# Fitting a nanobody to a bacterial DUF1330 domain

This site on a bacterial DUF1330 domain-containing protein poses a problem of mixed chemistry. Acidic side chains that need water or polar partners lie among prolines and a phenylalanine that offer nonpolar surface, and a binder must accommodate both.

Target sequence: MPAYIVASGRIDDQDRFNVYMKGVADTMEPFGGKPLAVEDSAEVLEGHPPYPRVVVVEFPTMDDAKNWYHSNDYQAVLGHRLASSEHVLYVMNGFGPSE

Starting nanobody: QVQLQESGGGLVQAGGSLRLSCAASGSLSSNYRGGWYRQAPGKQRELVAVIGKKRTAYADSVKGRFTISRDNAKNTVYLQMDSLRPEDTAVYYCNAVDLSGRYRDYWGQGTQVTVSS

Predicted complex (target, then binder):
Amino acid sequence: MPAYIVASGRIDDQDRFNVYMKGVADTMEPFGGKPLAVEDSAEVLEGHPPYPRVVVVEFPTMDDAKNWYHSNDYQAVLGHRLASSEHVLYVMNGFGPSE
Amino acid sequence: QVQLQESGGGLVQAGGSLRLSCAASGSLSSNYRGGWYRQAPGKQRELVAVIGKKRTAYADSVKGRFTISRDNAKNTVYLQMDSLRPEDTAVYYCNAVDLSGRYRDYWGQGTQVTVSS
Repeated sequence: MPAYIVASGRIDDQDRFNVYMKGVADTMEPFGGKPLAVEDSAEVLEGHPPYPRVVVVEFPTMDDAKNWYHSNDYQAVLGHRLASSEHVLYVMNGFGPSE
Repeated sequence: QVQLQESGGGLVQAGGSLRLSCAASGSLSSNYRGGWYRQAPGKQRELVAVIGKKRTAYADSVKGRFTISRDNAKNTVYLQMDSLRPEDTAVYYCNAVDLSGRYRDYWGQGTQVTVSS
């Protein structure tokens, strides 16, 4: 059953955030992570979201998503994101692909 | 349709080595994430290592001692375990996730690894 990392945030230091972005995709690959959407300024259809950036990453399982987040390779680049932006992250179970 | 079969477990003295194999039968595509987990008595199953198409990742407790690899022609994933310690004693499970759309995951029945001091 797939799992999803859903993130929303604001980039405060684009150059430093780019260092994070340069490294993060490689950390996902051994866990099967697949970015589905990355939008720096998502179109608002309703309400007043606190942050403009929205990211959706799919993982094959909840264990894969959590093991990725806590992995040494991800944690080694995480400092760049934390120093350059403000994000909230969720992990959630998906329904799985249709038959 | 896909079945995973572990082999290579057993009893070994601390400091020794073992190589686990996980052979897939059936029609597992080459587009999969391979992995090894382990479960010691009374503990939760924990990640040991994963291998994608390009990269690997390891639990901190085994990094530098264990090596995951795969042979796509044989649909087989290996775990080379060196410098074994008594705390590595567990049932080792192989796991594969088919990355081609449905994310079906498959688990082996497990193989016991016992490391004596």

All structures and binding outcomes here are predictions from modelling, not measurements. Numbering runs sequentially along each chain rather than by an antibody scheme.

At the start, the binder's CDR1 and CDR2 loops meet the target's helical Glu29, Pro30 and Phe31, while CDR3 lies against the target's loop residue Pro60. Each candidate is compared with the parent sequence, the best design up to that point. Changes always refer to the binder.

## Candidate 1

Would Arg55Ser, in CDR2, compromise the binder's hold on the target?

Prediction: Unlikely; the hold probably stays about the same.

Arg55 packs against the target's Asp26 and Pro30 and forms a salt bridge with Asp26. Serine gives these up but keeps the backbone hydrogen bond to the target's Glu29 and adds another hydrogen bond to it. The binder's Lys54 also settles against Glu29. These gains plausibly offset the losses.

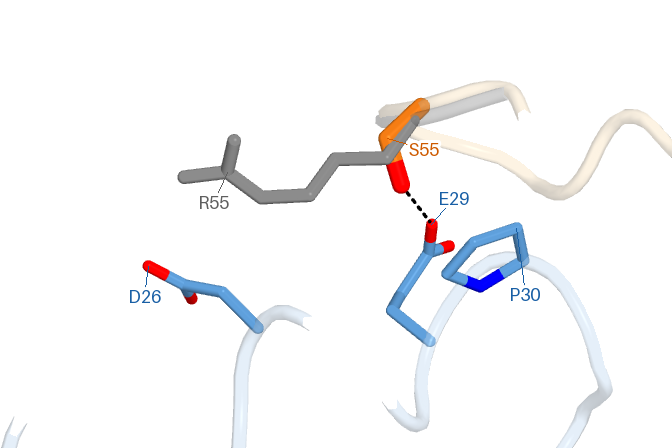
Arg55Ser beside target Asp26, Glu29 and Pro30, with the old side chain gray, the new one orange and target residues blue. Here and below, any dashes link polar atoms that lie close in one sampled model; the text follows the consensus of the predictions, so the two can differ.

## Candidate 2

Does Ile51Pro, in CDR2, make a better binder than the parent sequence?

Prediction: No, a far poorer one.

Ile51 only grazes the target's Pro30, and the variant has no reliable pose. Proline restricts the backbone and removes its amide hydrogen, so it may distort the strand leading into CDR2.

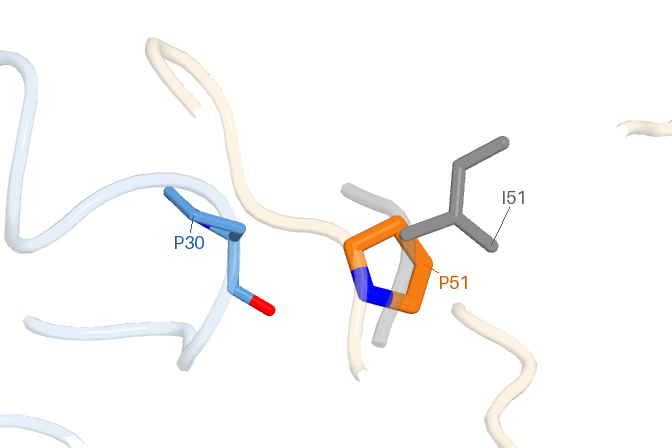
Ile51Pro near target Pro30, overlaid on the parent's pose.

## Candidate 3

Would Arg55Tyr be expected to raise or lower binding?

Prediction: Lower it sharply, most likely.

No dependable pose emerges. Serine also forgoes the salt bridge to the target's Asp26, so lost charge is an insufficient explanation. A rigid ring may fit poorly beside the target's helix, where flexible arginine and small serine both find room.

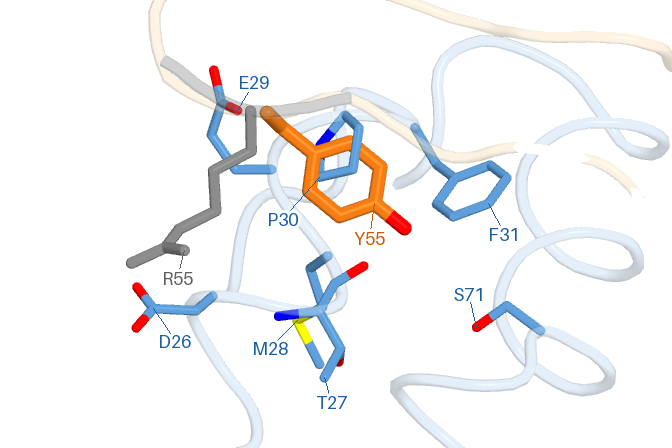
Arg55Tyr overlaid on the parent's pose, near target Asp26, Glu29, Pro30 and Phe31.

## Candidate 4

What is the call on Thr56Ala, in CDR2: keep, cut or indifferent?

Prediction: Keep; modelled binding improves.

Thr56 brushes the target's Pro30, and alanine brushes both Pro30 and Asp73. Such faint contacts do not explain the gain, though removing a branched side chain might let the loop settle more easily. Ala56 joins the parent sequence.

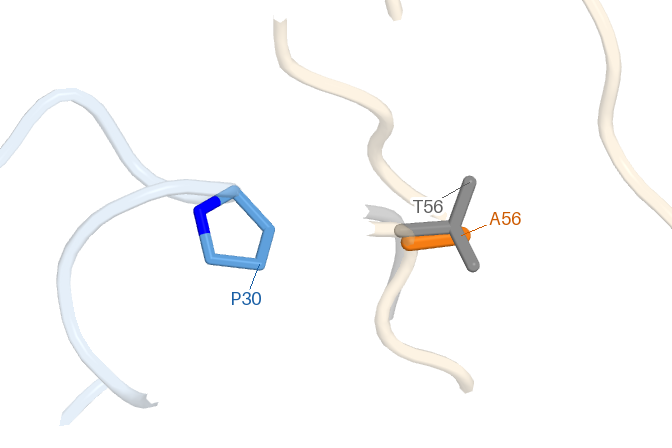
Thr56Ala beside target Pro30.

## Candidate 5

Would Ala57Ser in CDR2, with Leu99Trp and Arg102Gly in CDR3, weaken the hold?

Prediction: Yes, probably severely.

In the parent, Ala57 rests on the target's Pro30 and Phe31, Leu99 on its Gly32 and Pro60, and Arg102 on its Pro97. The variant cannot be placed with confidence. Added polarity, added bulk or lost packing could each be responsible.

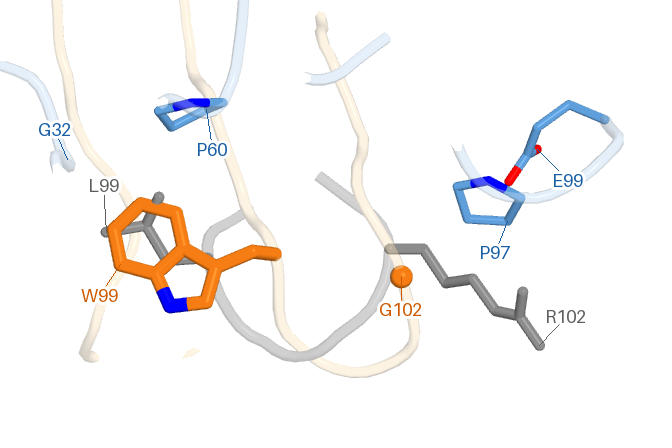
Leu99Trp and Arg102Gly overlaid on the parent's pose, with target Gly32, Pro60, Pro97 and Glu99.

## Candidate 6

Is the Leu99Lys version a better binder than its parent?

Prediction: No, it is much poorer.

Leucine covers the target's Gly32 and Pro60, whereas lysine only skims Gly32. This patch offers a positive charge no obvious partner, which suggests that a nonpolar side chain suits it better.

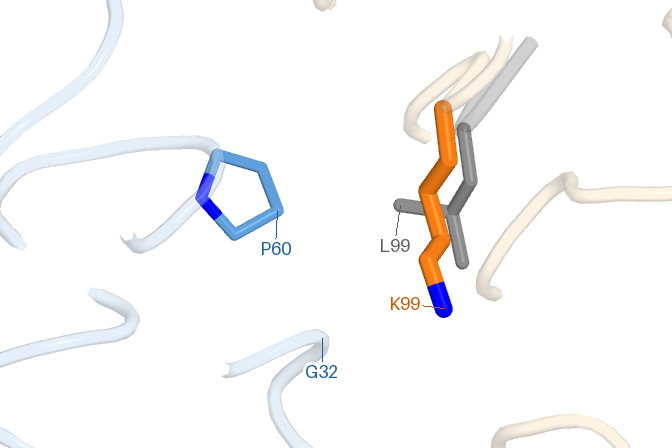
Leu99Lys beside target Gly32 and Pro60.

## Candidate 7

Would the CDR3 changes Val97Pro, Tyr103Gly and Arg104Leu raise or lower binding?

Prediction: Most likely lower it a great deal.

Proline retains valine's packing on the target's Pro60. Tyr103 lies against the target's Pro2, Glu58 and Pro60 and hydrogen-bonds to Glu58; glycine instead makes a main-chain hydrogen bond with the target's Met1. Leu104 forfeits arginine's salt bridge to the target's Glu99.

Elsewhere, the binder's Arg33 stops packing on target Pro30 and Asp64, and Leu99 leaves Pro60, although the binder's Asp60 gains packing on target Asn72. The disturbance is widespread, and no single change can be blamed.

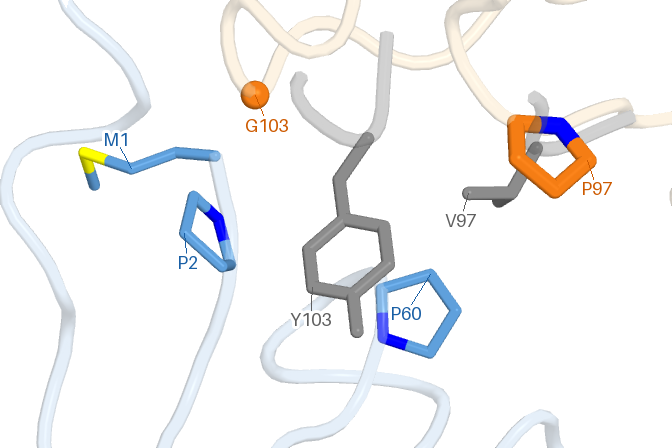
Tyr103Gly and Val97Pro with target Met1, Pro2 and Pro60, the old binder overlaid on the new pose.

## Candidate 8

Keep, cut or indifferent: Gly52Gln, Lys53Asn and Ala57Ile, all in CDR2?

Prediction: Cut; computed binding falls steeply.

The parent's Gly52 sits at the edge of the target's Glu29 and Pro30, Lys53 makes a backbone hydrogen bond to Glu29, and Ala57 meets Pro30 and Phe31. The candidate finds no convincing pose. Enlarging two small residues so near the helix may crowd it.

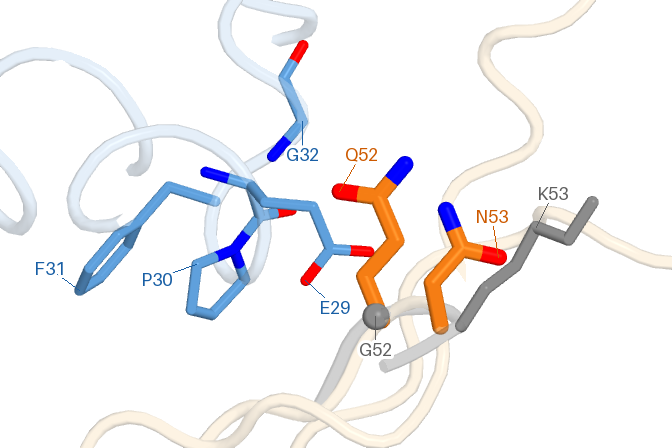
Gly52Gln and Lys53Asn overlaid on the parent's pose, with target Glu29, Pro30, Phe31 and Gly32.

## Candidate 9

Would Lys54Arg, Ala56Thr and Leu99Phe loosen the binder's grip?

Prediction: Yes, probably by a wide margin.

The model settles on no trustworthy arrangement. Arginine preserves the charge of Lys54, whose backbone bonds to the target's Glu29. Threonine undoes an earlier gain, and phenylalanine may be too bulky for leucine's place on target Gly32 and Pro60. Their effects cannot be separated.

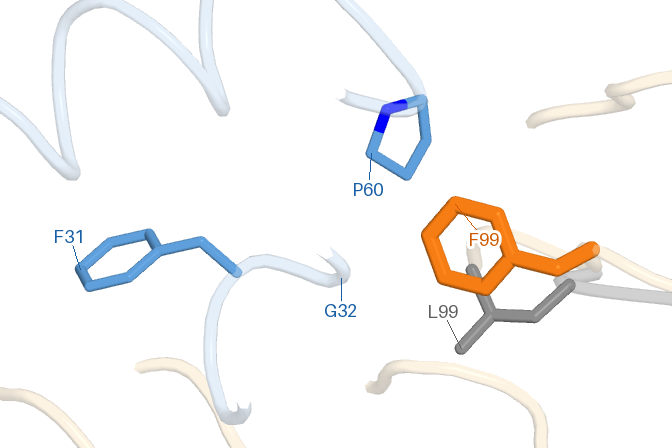
Leu99Phe overlaid on the parent's pose, with target Phe31, Gly32 and Pro60.

## Candidate 10

Do Arg33Lys in CDR1, Leu99Gly and Arg102Ser together give a better binder?

Prediction: No, a far weaker one.

Arg33 packs on the target's Pro30, Phe31 and Asp64 and forms a salt bridge with Asp64. Lysine keeps the charge but lacks arginine's flat guanidinium group, while the other changes trim side chains resting on target Pro60 and Pro97. Any of these might account for the absence of a reliable pose.

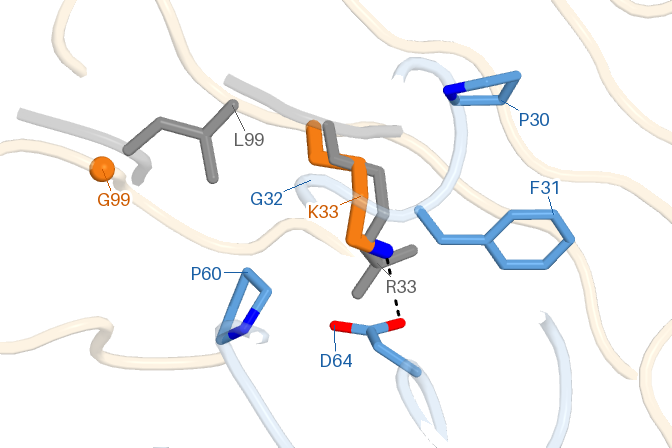
Arg33Lys and Leu99Gly with target Pro30, Phe31, Gly32, Pro60 and Asp64.

## Candidate 11

Should Gly52Lys, Tyr103Trp and Arg104Met raise or lower binding?

Prediction: Lower it greatly, in all likelihood.

The binder's placement becomes uncertain. Lysine adds length near the target's Glu29 and Pro30, tryptophan lacks tyrosine's hydroxyl for bonding to target Glu58, and methionine cannot form a salt bridge with target Glu99. Crowding and lost polar contacts are both plausible causes.

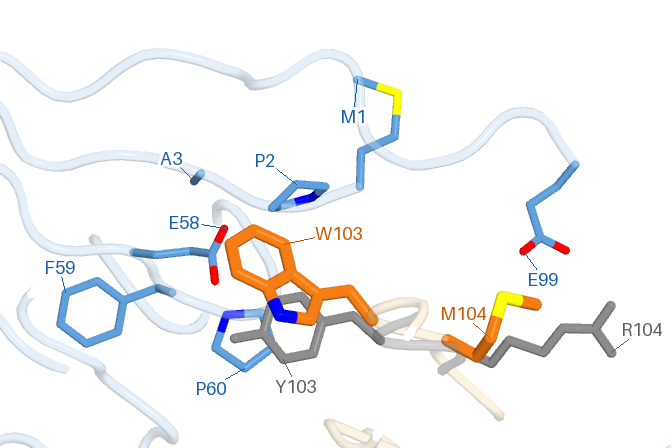
Tyr103Trp and Arg104Met overlaid on the parent's pose, with target Pro2, Glu58, Pro60 and Glu99.

## Candidate 12

What is the call on Arg55Ser now that the parent carries Ala56?

Prediction: Indifferent; modelled binding is essentially flat.

In this parent, Arg55 packs on the target's Asp26 and Pro30 without the salt bridge. Serine again trades that packing for an extra hydrogen bond to target Glu29, and Lys54 again packs on Glu29. The exchange appears even, and the parent sequence stands.

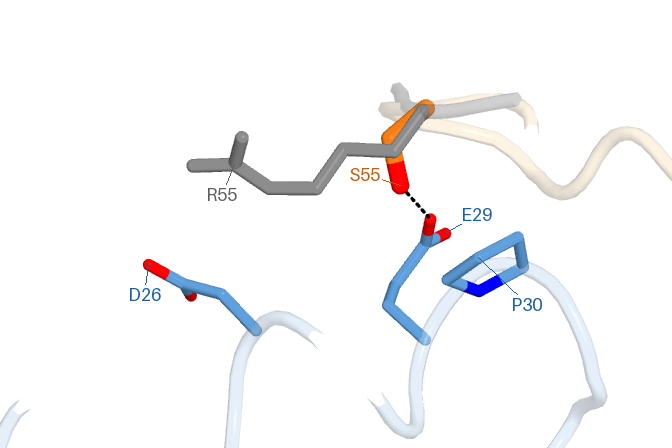
Arg55Ser beside target Asp26, Glu29 and Pro30.

## Candidate 13

Would Arg33Ile, Lys54Pro and Val97Ile compromise the hold?

Prediction: Yes, probably badly.

No credible pose is found. Isoleucine at 33 cannot pair with the target's Asp64, proline at 54 may disrupt the backbone bond to target Glu29, and isoleucine at 97 adds bulk against target Pro60. The result does not say which matters most.

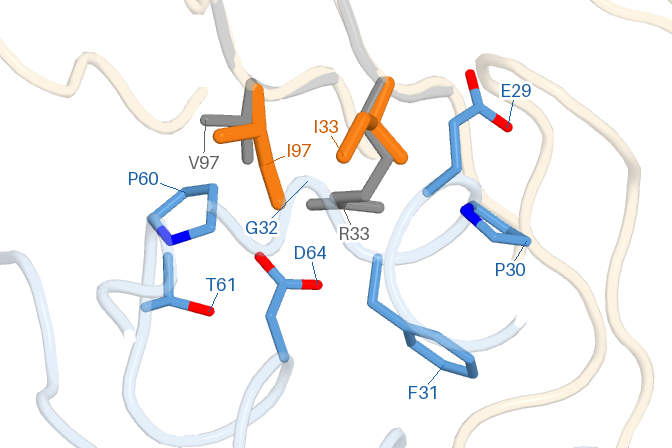
Arg33Ile and Val97Ile overlaid on the parent's pose, with target Pro30, Phe31, Pro60 and Asp64.

## Candidate 14

Is a binder with Gly52Ser, Tyr58Arg and Val97Tyr better than the parent?

Prediction: No, it is considerably poorer.

In CDR2, Gly52 and Tyr58 only graze the target, the first at Glu29 and Pro30 and the second at Asn72. Val97 packs on target Pro60. The candidate lacks a dependable pose, perhaps because positions 52 and 97 have little spare room, though neither is tested alone.

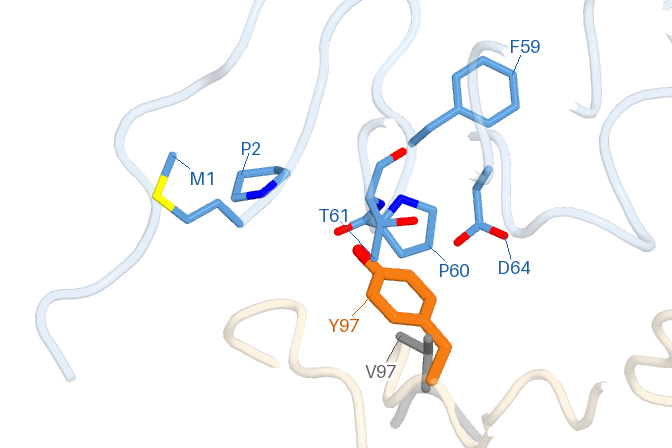
Val97Tyr overlaid on the parent's pose, with target Pro2, Pro60, Thr61 and Asp64.

## Candidate 15

Would Gly52Tyr, Arg55Lys and Tyr103Met raise or lower binding?

Prediction: Lower it substantially, most likely.

The modelled complex is unreliable. Lysine keeps the charge near the target's Asp26, methionine cannot reproduce tyrosine's bond to target Glu58, and a ring replaces glycine beside target Pro30. Every Gly52 replacement so far accompanies a large predicted loss, but always alongside other changes.

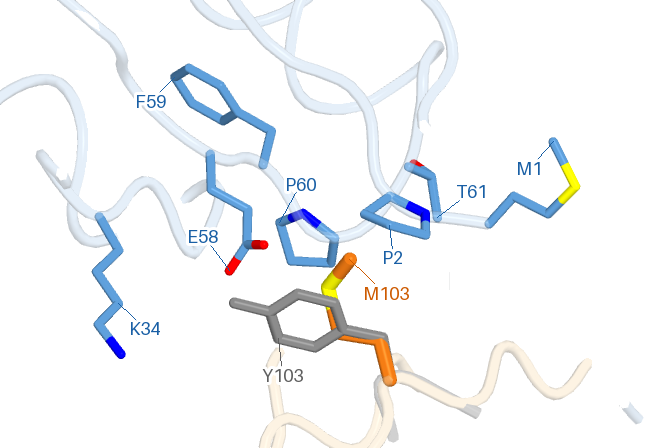
Tyr103Met overlaid on the parent's pose, with target Pro2, Glu58 and Pro60.

## Candidate 16

Keep, cut or indifferent: Arg55Ser, Val97Ala and Tyr103Gly?

Prediction: Keep; computed binding improves.

Ser55 again hydrogen-bonds to the target's Glu29, with Lys54 packing alongside. Ala97 still rests on target Pro60. Gly103 only brushes Pro60, giving up tyrosine's packing and its bond to target Glu58, while the binder's Asp105 gains packing on target Thr61.

Arg55Ser is neutral alone, so a slimmer CDR3 may seat better. Yet Tyr103Gly also appears in candidate 7, so no single change earns the credit. All three enter the parent sequence.

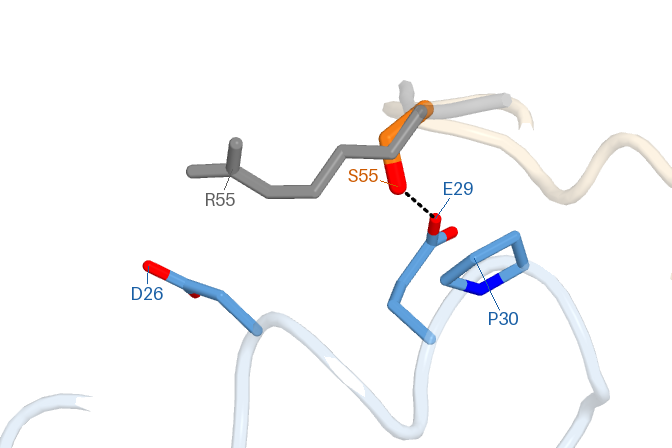
Arg55Ser with target Asp26, Glu29 and Pro30.

## Candidate 17

Would Val50Leu in CDR2, with Arg102Trp and Gly103Leu, weaken the hold?

Prediction: Yes, probably drastically.

Val50 packs on the target's Pro30 and Phe31. Arg102 now lightly touches target Pro2, Gly96 and Pro97, and Gly103 skims Pro60. With bulkier side chains at all three positions, no clear pose remains, which could reflect crowding.

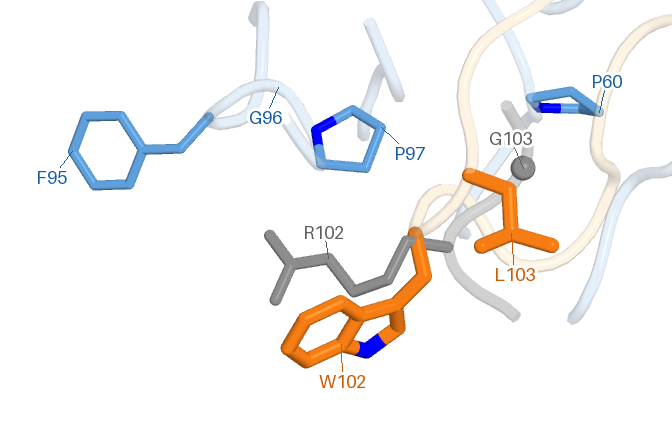
Arg102Trp and Gly103Leu overlaid on the parent's pose, with target Pro60, Gly96 and Pro97.

## Candidate 18

Is the Lys53Leu version a better binder than its parent?

Prediction: No, they are about on par.

Leucine keeps the backbone hydrogen bond to the target's Glu29, so lysine's charge seems dispensable. The binder's Leu99 loses its packing on target Gly32 and Pro60 without an evident penalty, hinting that the introduced charge contributes to candidate 6's loss. The change is not carried forward.

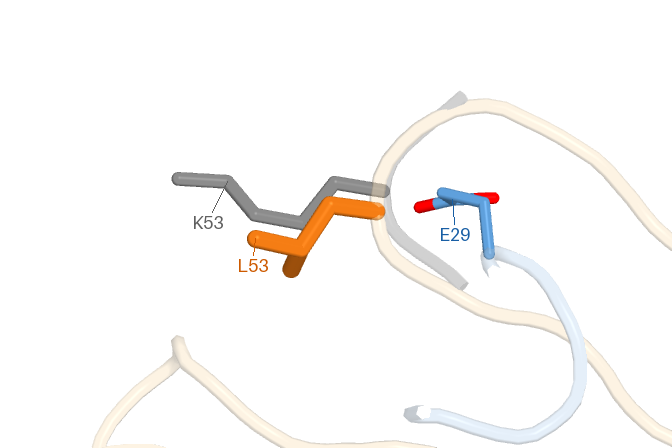
Lys53Leu beside target Glu29.

## What the target wants from a binder

The best design is candidate 16, carrying Arg55Ser, Thr56Ala, Val97Ala and Tyr103Gly. It is predicted to bind far better than the start, with moderate confidence in its interface.

Final sequence: QVQLQESGGGLVQAGGSLRLSCAASGSLSSNYRGGWYRQAPGKQRELVAVIGKKSAAYADSVKGRFTISRDNAKNTVYLQMDSLRPEDTAVYYCNAADLSGRGRDYWGQGTQVTVSS

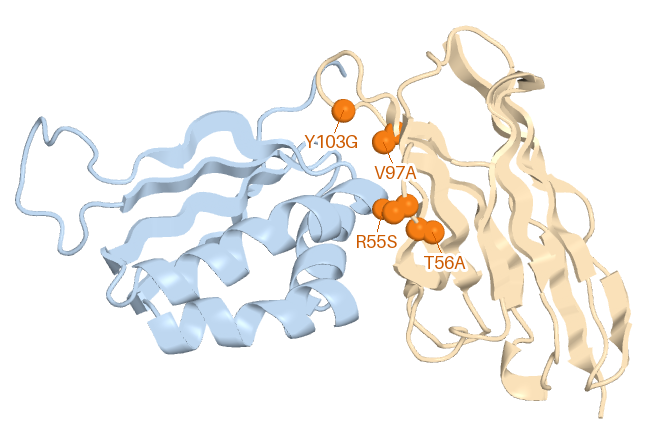
The final complex, with the target pale blue, the binder pale orange and side chains that differ from the start as orange spheres.

The predictions favor a CDR2 whose backbone at 53 to 55 hydrogen-bonds to the target's Glu29. Lysine or leucine serves at 53, serine or arginine at 55, and alanine is preferred to threonine at 56. The binder's compact, nonpolar Val50 and Ala57 cover target Pro30 and Phe31, while its Arg33 packs on Phe31 and pairs with Asp64. In the framework, Tyr37 and Leu47 meet target Asn67, and Asp60 hydrogen-bonds to target Asn72.

Around the target's Pro60, the models favor a lean CDR3, with Ala97 and Gly103 as a combination and nonpolar leucine at 99. The binder's Arg104 and Asp105 add packing on target Pro97 and Thr61.

The clearest changes to avoid are proline at 51, tyrosine at 55 and lysine at 99, each predicted to be very costly alone. Replacing Arg33 or Gly52, or enlarging residues 50, 57, 97 or 99, also looks risky, although that evidence comes only from combined changes.